A minibinder against a bacterial AAA lid domain

The starting design is a helical minibinder of 74 residues that lays its first two helices across a bacterial ChlI/MoxR AAA lid domain-containing protein. All structures and binding outcomes here are computed, not measured.

Target: MKTYVVGVVNATRSHPDVYLGASPRGSLALARASQAYALIQGRDFVLPDDVKQLAGPTLSHRLILQPQARLKDLAATTVIAEVLASVPVELSQTAARA

Starting binder: SERLFVKAFDILFEVIAFERDESKDDDDKEDFKKSAKELFKIFVKEFIKHIGDKDETKEFFEKYDDLFKKIFKD

The predicted pose of the binder on its target:
């Protein structure tokens, strides 16, 4: 699951609407928040859906969007949703365990 | 179980406290507050789904209420 978290954070850095993407500290924050979310679900392991639920609130304050995106009133959470859709989940530990 | 929710909220508040300590600029602190509120709401919503009792939800969060307020007020 750490690979998916890192992949999502790295993709925020390369997204065309993003001027400054999330940092490695954002990866740590998302990973730990995802671990807490998994516990609420009754699990001791993280699924891609856990990361997807938390990426917006965890990462949105860490992004600076391009001026063009801000003129369109594009929300950071919309950008994060696009990033989540672009990162392959087949590398997920969940797929190997299912 | 209620033990898993206590553990989960403890981890969440560790994350929030870590992010607060990293936020040295005033602009980062304001954005941090918004993000922390959204994270907290997600976890409360999940607690309600699993417990389903509003009174138990209130009792559970009374002990975290002061901690949450300190993080957002500071």
């Amino acid at each position: 699951m750490k690979t998916y978290v890192v992949g999502v954070v790295n993709a925020t850095r390369s997204h065309p609407d993003v001027y400054l993407g999330a940092s490695p500290r954002g990866s740590l924050a998302l990973a730990r928040a995802s671990q807490a979310y998994a516990l609420i679900q009754g699990r001791d392991f993280v699924l891609p859906d856990d990361v997807k639920q938390l990426a917006g609130p965890t990462l949105s304050h860490r992004l600076i969007l391009q001026p063009q995106a801000r003129l369109k009133d594009l929300a950071a959470t919309t950008v994060i949703a696009e990033v989540l859709a672009s990162v392959p989940v087949e590398l997920s530990q969940t797929a190997a365990r299912a | 179980s209620e033990r898993l929710f206590v553990k989960a909220f403890d981890i969440l508040f560790e994350v929030i406290a870590f992010e607060r300590d990293e936020s040295k600029d005033d602009d980062d602190k304001e954005d941090f507050k918004k993000s922390a509120k959204e994270l907290f709401k997600i976890f409360v919503k999940e607690f309600i789904k699993h417990i389903g009792d509003k009174d138990e939800t209130k009792e559970f969060f009374e002990k975290y209420d002061d901690l949450f307020k300190k993080i957002f007020k500071d």

The binder's A8, I11, V15, L39, I42 and F43 cover a largely nonpolar target surface formed by A29, A36, Y37, I40, L54 and P57. Around it, the binder's E19 and E22 pair with target R62 and R25, and its S35 hydrogen bonds to target H61. Every swap is made in the binder, starting from the best design so far, which we call the reference.

We begin with K7R/L12F/V15P/F32M, which is computed to be strongly unfavorable. The model cannot place this binder reliably. V15 had rested against target A29 and R32, and a proline in mid-helix probably disrupts that stretch, though the other swaps may contribute.

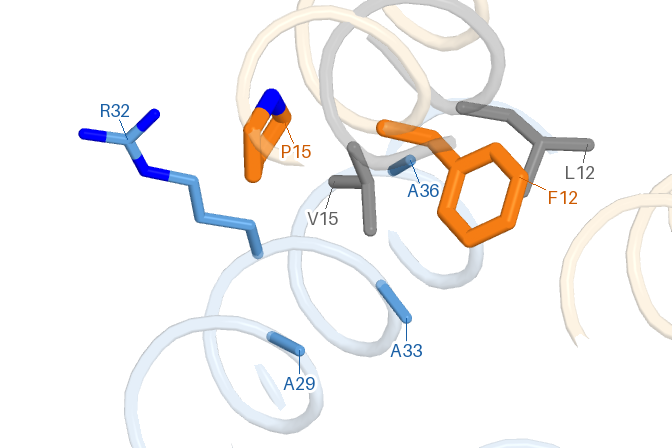
V15P and L12F near target A29, R32 and A36, with old side chains gray, new ones orange and target residues blue. Each close-up shows one of several predicted models, with close polar atoms joined by dashes; some don't hold up in repeat predictions, and the text doesn't count them.

With D28E/H50Q, predicted binding is improved. H50 only grazed target I40 and Q41, whereas glutamine hydrogen bonds to the backbone of I40. Position 28 stays off the target, so the new bond is the likelier cause, although contacts also shift elsewhere. This becomes the reference.

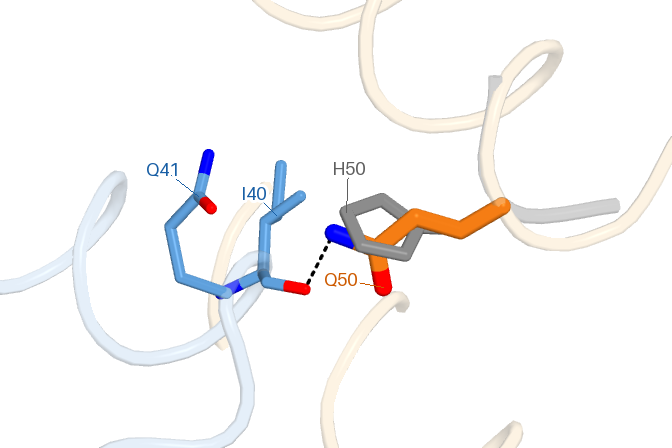
H50Q beside target I40 and Q41.

A8S/L39F is expected to hurt badly, and no dependable binding mode emerges. The binder's A8 was nestled against target A36, L39 and I40, a greasy spot that may suit a hydroxyl poorly. The binder's own L39 lay on target L54 and P57, where a ring needs more room.

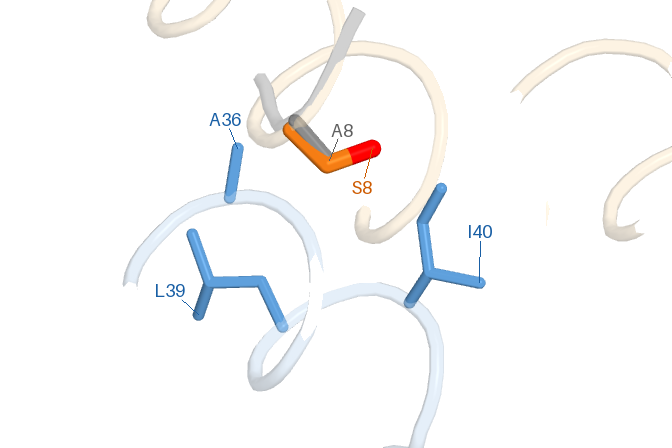
A8S with target A36, L39 and I40.

F5N/E22N/F32V/L39F is inferior by the score. N22 trades the salt bridge to target R25 for a backbone hydrogen bond, V32 withdraws from target H61, and F39 leaves target L54 for A33 and T58. Since this complex holds together with F39, suspicion for the previous collapse leans toward A8S.

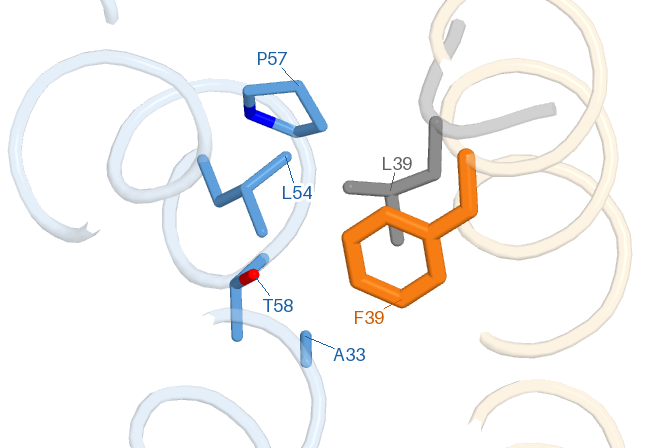
L39F among target A33, L54, P57 and T58.

For I11T/E19Q/F43Y/E46H, predicted binding is sharply reduced, with no trustworthy placement. I11 had covered target R32 and A36, and F43 had met target A36, Y37, I40 and L54. Both gain hydroxyls, which may be costly to bury, while Q19 lacks the charge that paired with target R62.

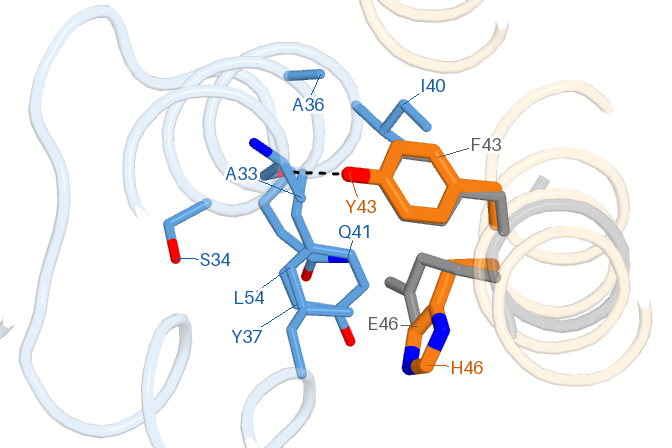
F43Y and E46H near target A36, Y37, I40 and Q41.

F5L/F9W/I42M/F43Y is computed to be highly unfavorable, leaving the docking uncertain. F5 and F9 had flanked target I40, and I42 had touched target Y37 and L54. Tyrosine at 43 recurs, but so much nonpolar surface is reshaped that we cannot single it out.

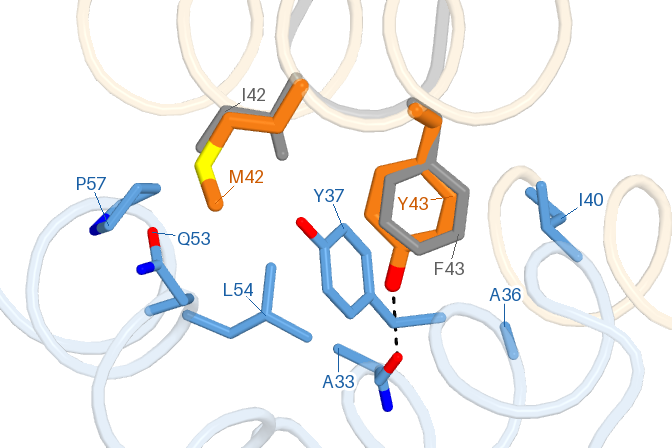
F43Y and I42M near target Y37, I40, L54 and P57.

F18Q/F32L/S35D is superior by the score. S35 had a hydrogen bond to target S60, whereas aspartate bonds to both the side chain and backbone of target H61. A carboxylate is a good acceptor, which plausibly explains the gain. L32 keeps its touch on H61, and position 18 had little contact to lose. All three swaps enter the reference.

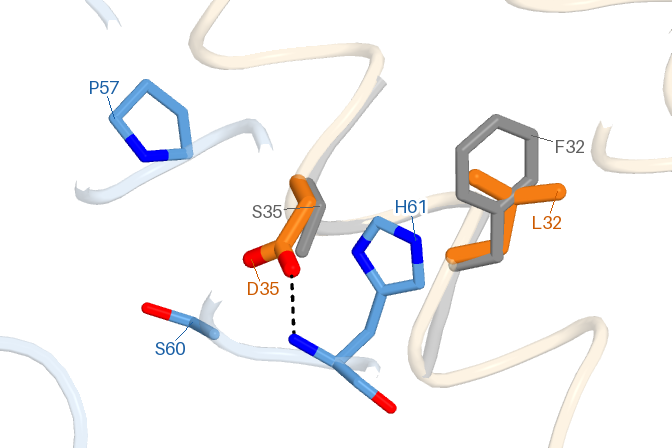
S35D and F32L beside target P57, S60 and H61.

After F5A/D31A, predicted binding is essentially unchanged. A5 retains only faint contact with target I40, and A31 meets target H61 as the aspartate did. Neither original side chain seems essential, and the reference stays.

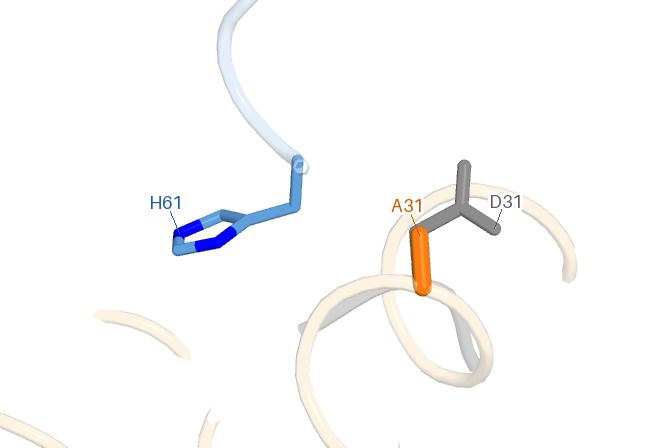
D31A next to target H61.

F43R/E46R is expected to hurt severely, and the model finds no convincing complex. Arginine puts a charge in the nonpolar site that F43 filled, a likely penalty. The other arginine replaces a glutamate that hydrogen bonded to target Q41.

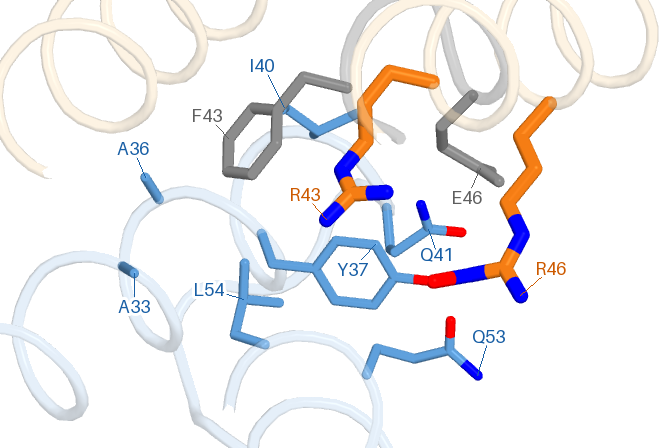
F43R and E46R near target Y37, I40, Q41 and L54.

I11K/L39Y is far inferior by the score, again without a reliable placement. Lysine brings positive charge to where I11 lay against target R32, and tyrosine brings bulk and a hydroxyl to the leucine's place by target L54. Either could be responsible.

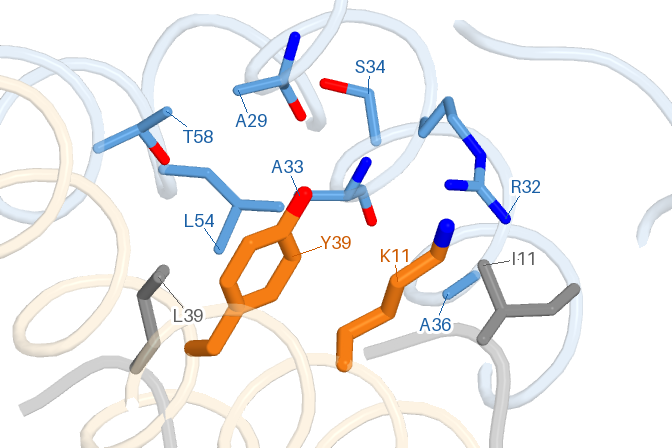
L39Y and I11K, overlaid on the earlier pose, near target R32, A36 and L54.

With F9Q/D35N/E46A/L67V, predicted binding is reduced. N35 bonds to target S60 and H61 but loses the H61 backbone bond, consistent with a preference for aspartate. Q9 also lets go of target I40, and A46 of target Q41, so the cost may be shared. Position 67 lies away from the interface.

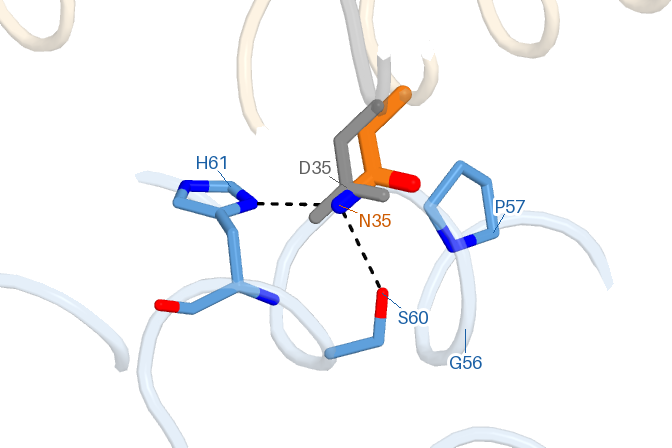
D35N with target P57, S60 and H61.

A8V/E14Q/L32S/F43K is computed to be very unfavorable, and its position on the target is unresolved. Lysine again charges the F43 site, valine may crowd the space by target A36, and Q14 cannot keep the salt bridge to target R32.

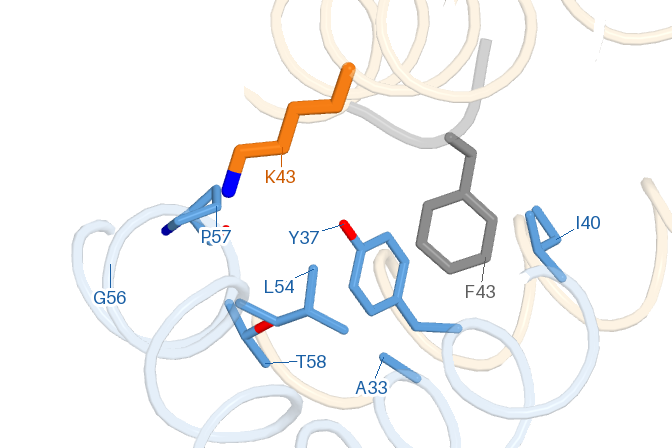
F43K, overlaid on the earlier pose, near target Y37, I40 and L54.

E22D/L32V/L39F/I42F is expected to hurt. The shorter D22 loses the salt bridge to target R25, and V32 no longer reaches target H61. F42 spreads onto target Q53 and P57, but F39 leaves target L54 and P57, and the binder's A8 and F9 slip off target I40. The larger rings seem to shift the fit without tightening it.

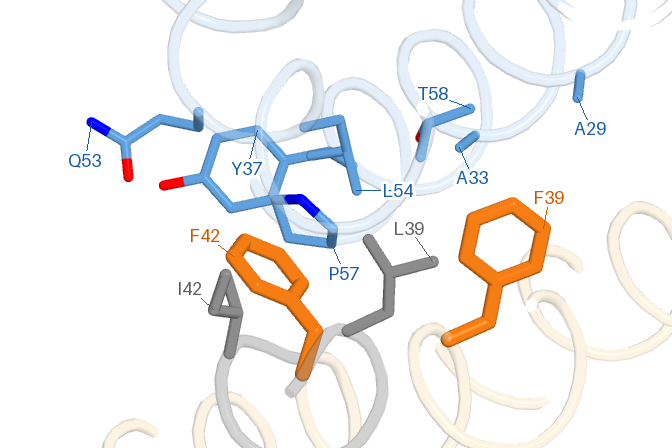
I42F and L39F among target A33, Y37, L54 and P57.

L4M/A8G/E19S/D31A is computed to be favorable. M4 makes fuller contact with target L39 than leucine did, while G8 only skims target A36, L39 and I40. S19 hydrogen bonds to target R62 in place of a salt bridge, and A31 stays against target H61. Glycine might let the helix sit closer, but the contacts do not clearly explain the gain. This is the new reference.

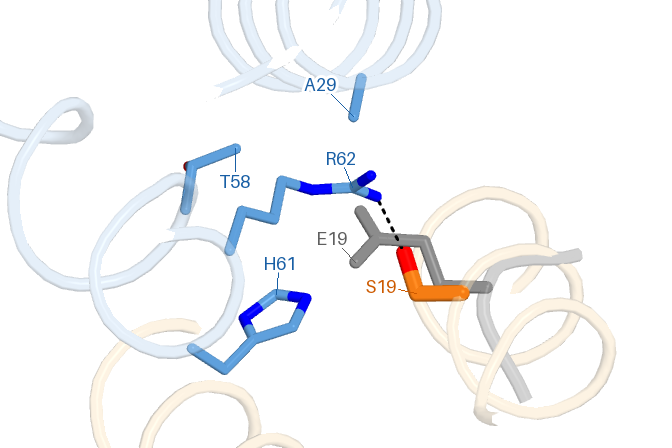
E19S near target H61 and R62.

F5H/K7R/E46Q leaves predicted binding about the same. H5 and R7 keep their predecessors' contacts with target I40 and L39. Q46 stays against target Y37, I40 and Q41 and adds a hydrogen bond to Y37, so a charge seems unnecessary here. We keep the reference.

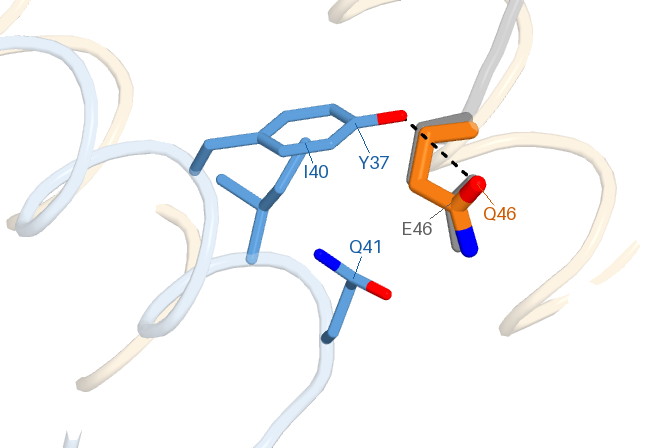
Position 46, with the swap E46Q, beside target Y37, I40 and Q41.

A31V/F43Y/E46W is much inferior by the score. V31 still touches target H61, and Y43 keeps the phenylalanine's contacts, even adding a hydrogen bond to the backbone of target A33. W46, however, loses target Y37 and I40. That loss may matter, as may burying the tyrosine's hydroxyl despite its new bond.

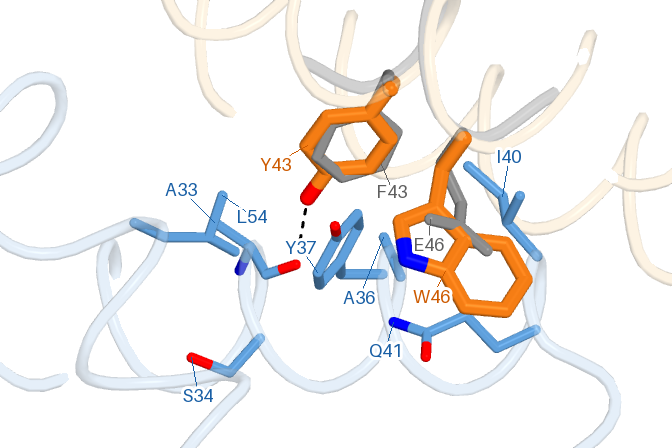
F43Y and E46W near target A33, Y37, I40 and Q41.

Under I11E/E38L, predicted binding is greatly reduced, and the model settles on no firm arrangement. E38 had leaned on target P57. Glutamate at 11 might seem a partner for target R32, yet it fares poorly, as threonine and lysine did. This suggests the position needs nonpolar surface, though it was never changed alone.

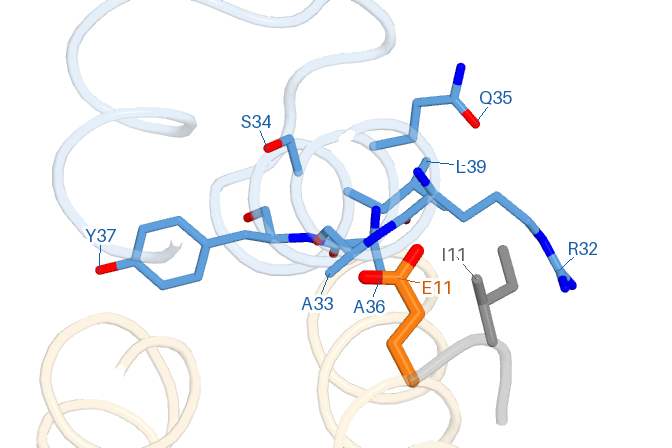
I11E, overlaid on the earlier pose, near target R32 and A36.

F9N/E22Y/L39A/I42A is computed to be deeply unfavorable, with no credible docking. The alanines presumably leave a hollow over target Y37, L54 and P57. Tyrosine also forfeits the salt bridges from E22 to target R25 and R62, and asparagine removes the ring beside target I40.

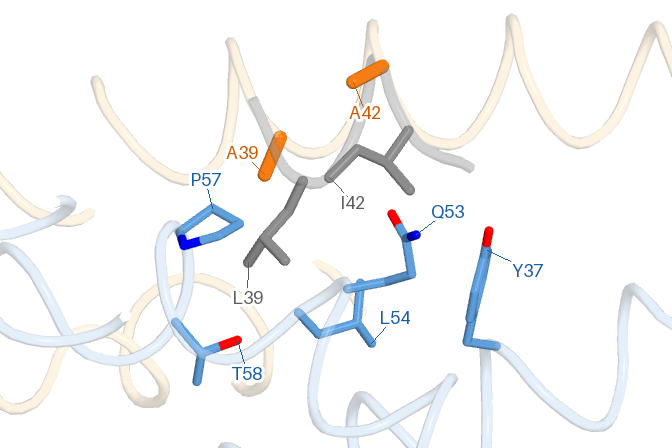
I42A and L39A, overlaid on the earlier pose, near target Y37, L54 and P57.

The best design overall carries L4M/A8G/F18Q/E19S/D28E/D31A/F32L/S35D/H50Q. Its predicted binding is far better than that of the start, and its interface is modelled with confidence.

Final binder: SERMFVKGFDILFEVIAQSRDESKDDDEKEALKKDAKELFKIFVKEFIKQIGDKDETKEFFEKYDDLFKKIFKD

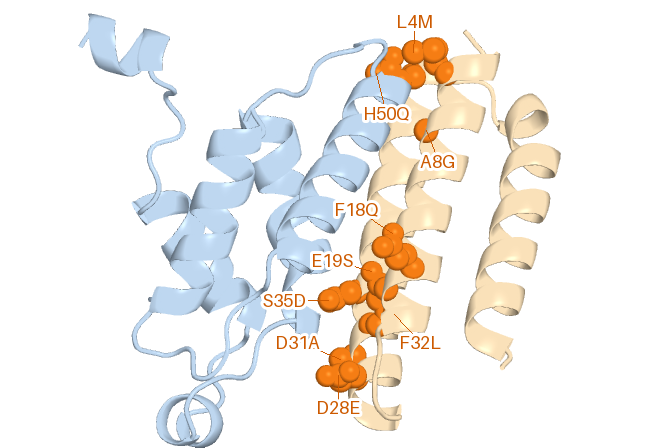
The final complex, with the target pale blue, the binder pale orange and side chains that differ from the start as orange spheres.

What does this target want? Because swaps came in groups, each preference is an inference. The predictions favor a nonpolar center on the binder: F43 against target A36, Y37, I40 and L54, I11 and V15 along target R32 and the neighboring alanines, and medium aliphatic L39 and I42 over target L54. Position 8 appears to need glycine or alanine.

At the rim, they favor aspartate at binder position 35 for target H61, glutamate at 22 for target R25 and R62, and glutamate at 14 for target R32. Glutamate or glutamine serves at 46, glutamine appears useful at 50, and positions 5, 7 and 31 seem more forgiving. The predictions argue against hydroxyls or charges at 11 and 43, rings or alanines at 39 and 42, and proline within the first helix.